# Side-chain swaps in a minibinder against plastocyanin

The binder covers a largely nonpolar patch of loops on plastocyanin from Solirubrobacterales, together with part of the target's leucine-rich N-terminal segment. Structures and outcomes alike are computed: the effect of each swap is inferred from a predicted complex, with no measurement behind it.

Target sequence: MKRSSLLSLLLATGALALAGCGGDGSGTSTGGSNAGRAASSGPKTTADGGIEIAMKGIAYSPQTVSVRVGQRITWVNEDDVLHDVASTSGDEFKSELYPKGESYSWTPTEPGRISYVCTIHPGMEGTLDVTG

Starting binder, 82 residues: MSEERLERIEELVEEVAEELRRLGSEEARRYVPVLKGSFRIMRETGGARPVLFVLKDIYILFGDESEAAAELVQRIVDEVLQ

The two are predicted to dock like this:
């Protein structure tokens, strides 16, 4: 038996269907991949002054990030599995599931502490500390 | 889902966890609590979405290096979808 047969069965579960993009607040979905950046401790800074958070090893890296109101946040999936981001402290953002190399962006509009998760991976959790 | 079926799934989940530990990589070991958490969600809420995605992850990531893991994943999927 080829692995394609087992993979077809897993795809036939249908319960794993992808849904369309949806964001609450200022969130957006961006298809395609970003060019690689040199790794550094802490989040990467984007050309527009935003930050990137990596989704790798079923974790958000960094797990806790300080950002300012108006500072764009981009979550880039570096894992070979699907991830999303969904706030749990409120309805600030909720992405669709997306594969390796794709990203989702959101820009905070109010100060506060925001908790968020990946909706399909228990224990994959992050925190944003948003300052004015 | 019946208690008997949940018990069969739990046994299979433990076998997958043992196989992931045997593989020994940090990536494989990381999936042990993730898999058990996804089964707990299904047992407590009836929601199978996390366990099915996590099983797909395990199949994709480890199924080539472990035929045992691939087969166990398939058996769990079959039990969940009955």

At the outset, binder helix 2 lies against target G57, I58 and P122. Helix 3 covers target V81, L97 and T119 to H121 and reaches the N-terminal segment, which helix 4 also meets. Each mutant is built on and compared with the incumbent, the best design so far.

## Q74E

In this binder, Q74E is predicted to leave binding about the same. Glutamine and glutamate are similar in size, and both rest against target L6 from helix 4. The added charge finds no evident partner, and the starting design remains the incumbent.

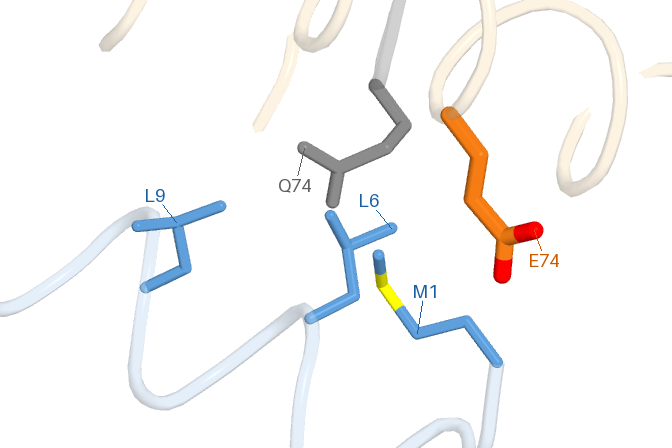
Q74E near target M1, L6 and L9, with the old side chain gray, the new one orange and target residues blue. Throughout, dashed lines are the polar contacts of just the one model drawn; some don't hold up in repeat predictions, and the text doesn't count them.

## Q74E + V77A

The interface after Q74E + V77A is predicted to be more stable. E74 keeps its contact with target L6 and adds a hydrogen bond to target S4. Where V77 only grazed target L10, A77 sits against L6. Since Q74E alone was neutral, the smaller residue at 77 probably matters, perhaps by letting helix 4 settle closer. Both swaps are carried forward.

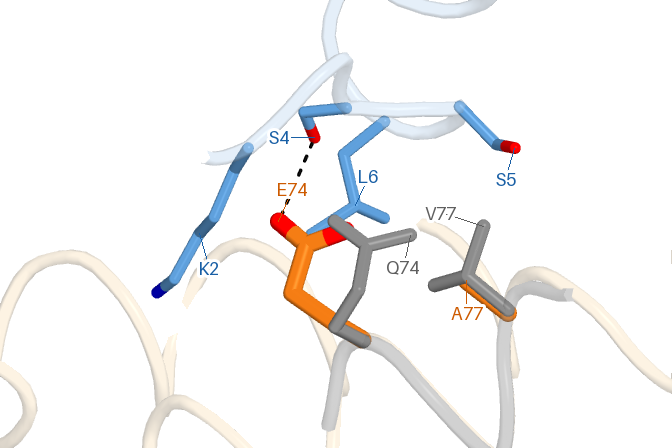
Q74E + V77A near target K2, S4, S5 and L6, with the old binder overlaid on the new pose.

## S38A + L81K

The expected effect of S38A + L81K on affinity is strongly detrimental. A38 still meets target P122, but K81 gives up the leucine's packing against target S5 and L9. The binder shifts, and A77 loses target L6. Putting a charge in place of a nonpolar contact is a plausible cause, though neither swap is tested alone.

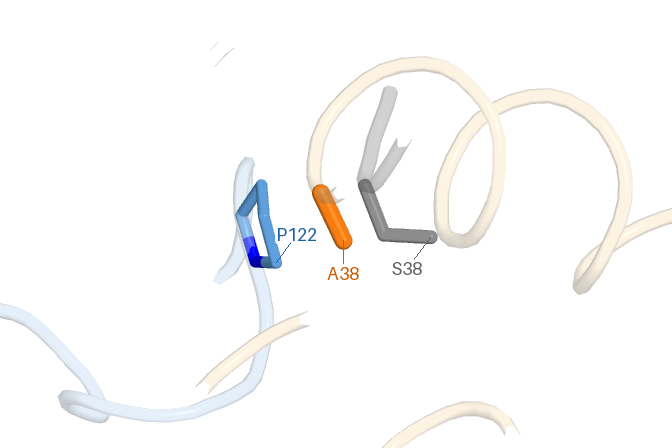
S38A beside target P122.

## L52F

Predicted binding is essentially unchanged by L52F, and the incumbent stands. The leucine on helix 3 lies against target L9, whereas the phenylalanine finds no consistent partner. That contact appears dispensable in this pose.

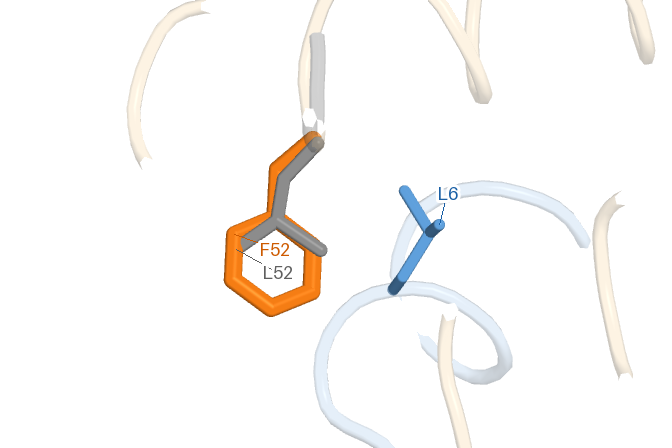
L52F near target L6, with the old binder overlaid on the new pose.

## F53Y

The modelled interface after F53Y is more stable, and this mutant becomes the incumbent. Both rings pack from helix 3 against target L97 and I120. Tyrosine preserves that nonpolar fit and adds a hydroxyl, but no new hydrogen bond appears, so the contacts leave the gain unexplained.

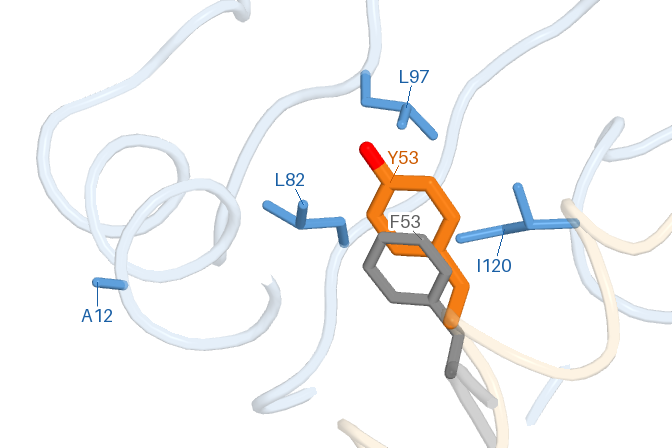
F53Y among target A12, L82, L97 and I120.

## S38N + E67G

For S38N + E67G, the expected effect on affinity is severely detrimental, and no reliable complex is predicted. S38 had fitted against target P122, while E67 only brushed target M1. Asparagine may crowd the proline, or glycine may loosen helix 4.

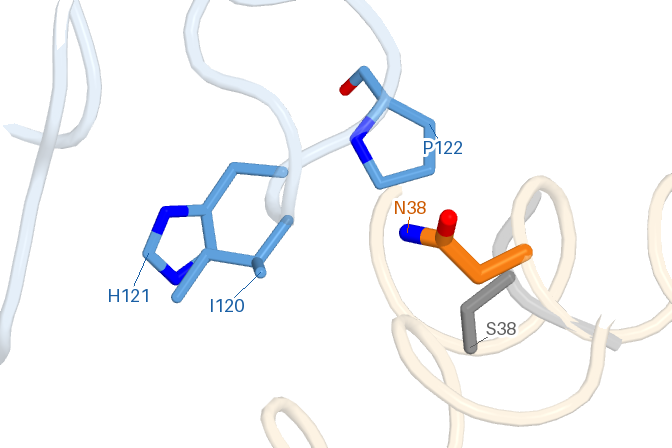
S38N near target I120, H121 and P122, with the mutant overlaid on the earlier pose.

## L61V + E67L

In this binder, L61V + E67L reduces predicted binding. The shorter valine scarcely reaches target V81, which L61 had covered, and L67 loses the glutamate's faint contact with target M1. Binder R30 also loses a hydrogen bond to the backbone of target G57. Reach at 61 may matter, but the two swaps are not separated.

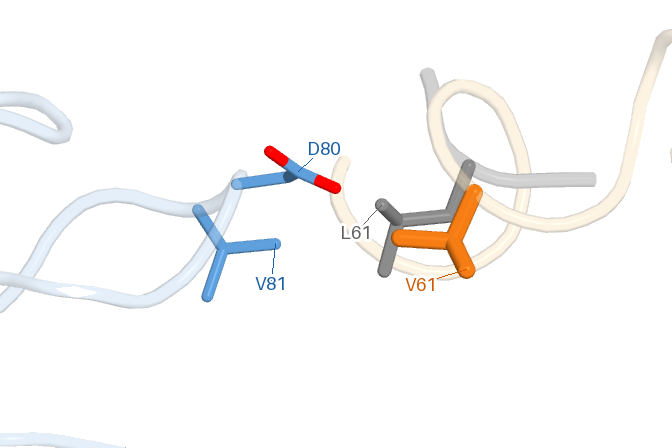
L61V beside target D80 and V81.

## R49F + Q82Y

The interface after R49F + Q82Y is predicted to be much less stable. R49 hydrogen-bonds to target T119 and lies along I120, whereas F49, which has no side-chain donor, meets target T13 and L16 instead. Binder position 82 has no lasting contact before or after, so losing the arginine is the likelier cause.

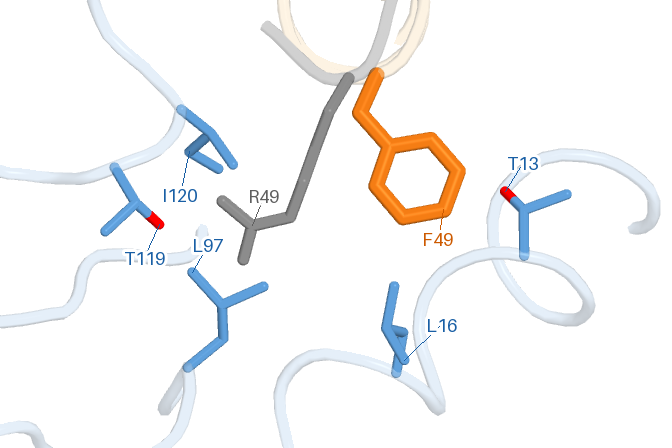
R49F with target T13, L16, L97, T119 and I120.

## V34W + Y59W

The computed effect of V34W + Y59W on affinity is strongly detrimental, leaving no dependable pose. V34 had lightly touched target I58, H121 and P122, and Y59 had rested on target R3. Tryptophan may be too bulky at either site, especially in place of a small valine facing the loops.

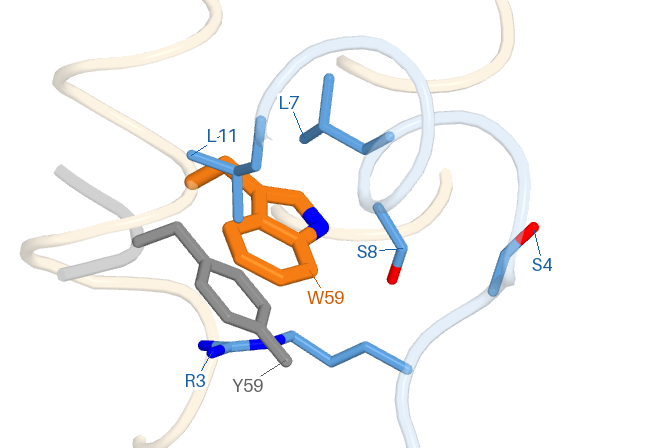
Y59W near target R3, S4, L7, S8 and L11.

## M1P + K56H

M1P + K56H boosts predicted binding, and both swaps enter the incumbent. Binder residue 1 makes no steady contact in either form. On helix 3, K56 had only skimmed target G14 and L82, while H56 packs against target L7, S8 and L11 in a shifted pose. A compact, mostly uncharged ring may suit these leucines better than lysine, although a contribution from the proline cannot be excluded.

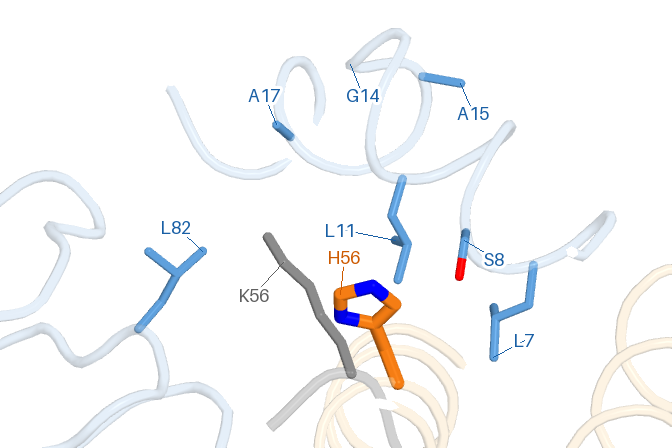
K56H with target L7, S8, L11, G14, A15, A17 and L82.

## R49H + D57I

The interface after R49H + D57I is expected to be far less stable, and the binder cannot be placed with confidence. R49 had hydrogen-bonded to target T119 and packed against I120, while D57 had hydrogen-bonded to target H121 and packed against V81. Histidine lacks arginine's reach and isoleucine has no polar group, so both bonds are probably forfeited.

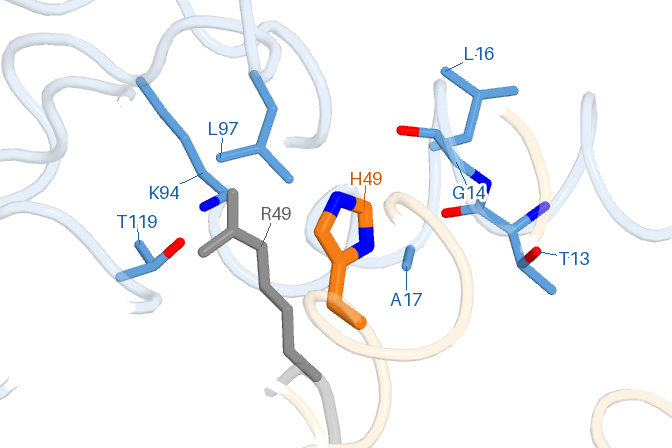
R49H near target T13, G14, L16, A17, K94, L97 and T119.

## Y53F + H56K

The predicted effect of Y53F + H56K on affinity is detrimental. F53 keeps target L97 and I120 but trades L11 for A15, and K56 meets target L10 in place of L7, S8 and L11. As the pose moves, binder Y59 and E74 gain target L6, while A77 loses L7. This double reversion supports keeping Y53 and H56 without apportioning credit between them.

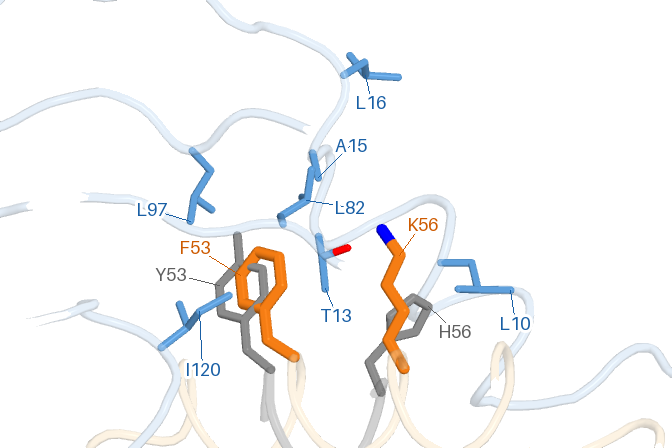
Y53F + H56K with target L10, T13, A15, L16, L82, L97 and I120.

## Y31N

In this binder, Y31N alone sharply reduces predicted binding, and no credible pose remains. The tyrosine on helix 2 had covered target I58. A short, polar asparagine presumably cannot replace the ring's broad contact with that hydrophobic side chain.

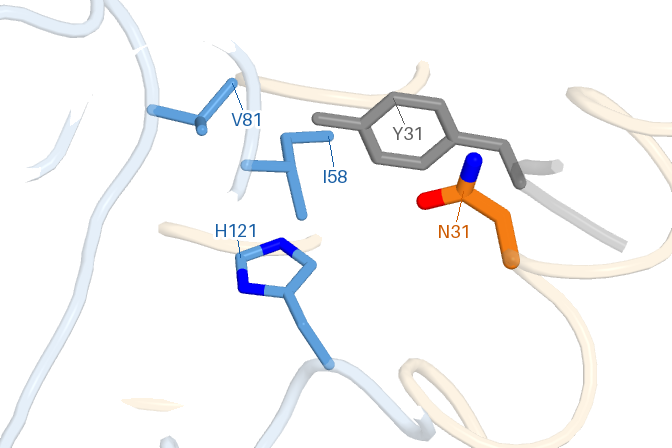
Y31N near target I58, V81 and H121.

## P50G + Y59P

The modelled interface after P50G + Y59P is much less stable. G50 retains only a trace of the proline's contact with target I120. P59 loses the tyrosine's hydrogen bond to the backbone of target R3 and its packing on S5. Binder V34 gains target H121, but R30 leaves G57 and I58, and R49 leaves I120. Either swap could distort helix 3, which would account for such widespread losses.

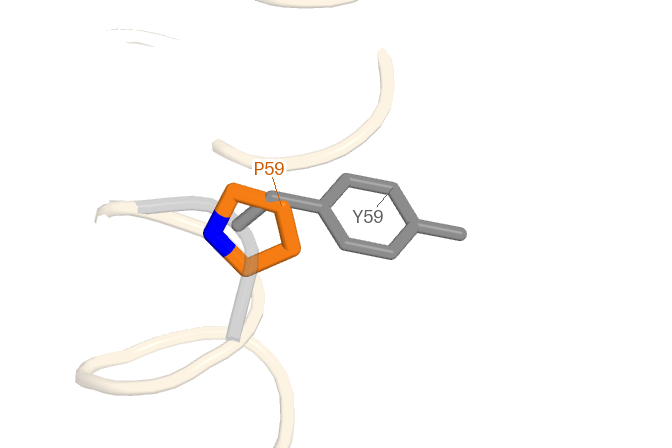
Y59P with the old binder overlaid on the new pose and no target residue near enough to draw.

## L52F + D57A

The expected effect of L52F + D57A on affinity is severely detrimental, with no trustworthy pose. L52 had rested on target L16, and D57 had packed against target V81 and bonded to H121, a bond alanine cannot make. The earlier neutrality of L52F points toward D57A, but only tentatively, since L52 then faced a different target residue.

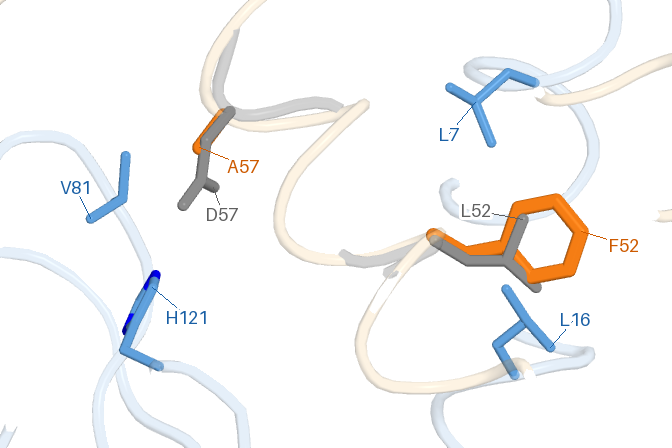
L52F + D57A near target L7, L16, V81 and H121, with the mutant overlaid on the earlier pose.

## Y53T + I60M

Y53T + I60M greatly weakens predicted binding, and the model finds no convincing placement. Y53 had spanned target L11, L97 and I120, whereas I60 only grazed target D80 and V81. Threonine keeps a hydroxyl but is probably too small to bridge those nonpolar residues. The methionine may also contribute.

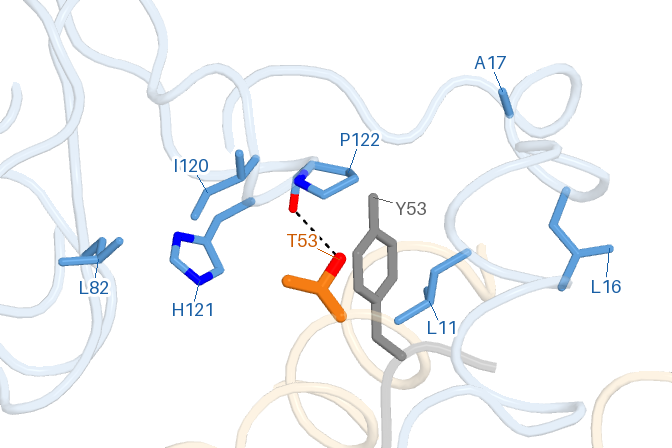
Y53T with target L11, L16, A17, L82, I120, H121 and P122.

## V34F + G63D

The interface after V34F + G63D is predicted to be far less stable, and its geometry becomes uncertain. V34 had sat at the edge of contact with target I58, H121 and P122, as had G63 with target R3. As with tryptophan, a ring at 34 may lack room, though aspartate at 63 is not tested separately.

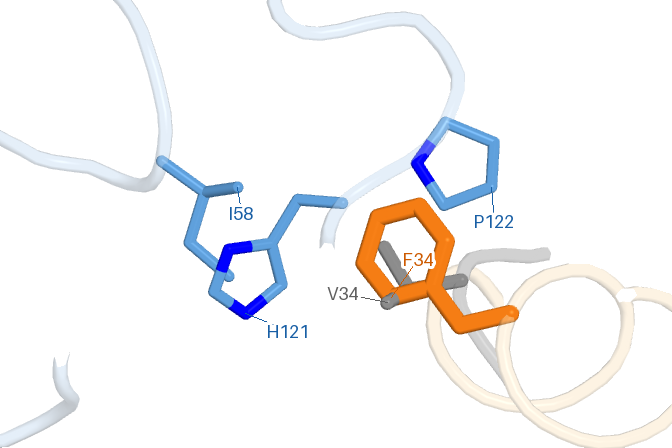
V34F near target I58, H121 and P122.

## What the target asks of a binder

The best design carries M1P, F53Y, K56H, Q74E and V77A. Its interface is confidently modelled, and its predicted binding is far better than that of the starting design.

Final binder: PSEERLERIEELVEEVAEELRRLGSEEARRYVPVLKGSFRIMRETGGARPVLYVLHDIYILFGDESEAAAELVERIADEVLQ

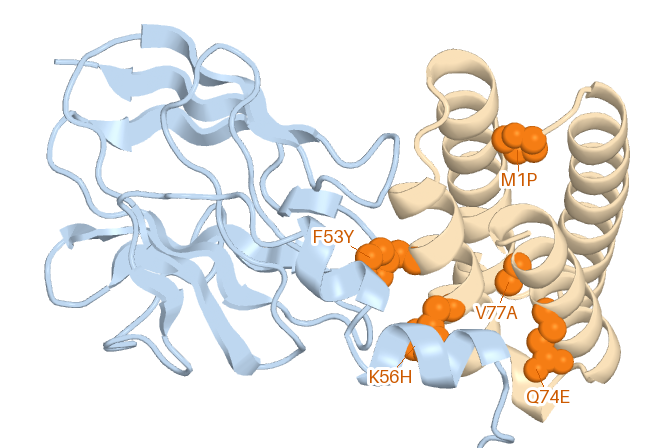
The final complex, with the target pale blue, the binder pale orange and side chains that differ from the start as orange spheres.

On the target's loops, the predictions favor aromatic rings over hydrophobic side chains: binder Y31 on target I58, and Y53 on L97 and I120. Binder P50 and L61 extend that cover to target I120 and V81, while S38 and I41 meet P122. Polar partners also appear to matter, with the long R49 bonding to target T119 and the short, acidic D57 to H121.

Along the N-terminal segment, the predictions favor a compact ring at binder position 56, against target L7, S8 and L11, and a small residue at 77, against L7. Binder Y59 and E67 engage target R3 through a hydrogen bond to its backbone and a salt bridge, respectively, and E74 bonds to target S5. Contacts with this segment vary between models and are less certain.

The predictions argue against losing the ring at 31. Less firmly, because the swaps came in pairs, they disfavor bulk at 34, losing the ring at 53, replacing R49 or D57, shortening L61, lysine at 81, and new glycines or prolines within the helices.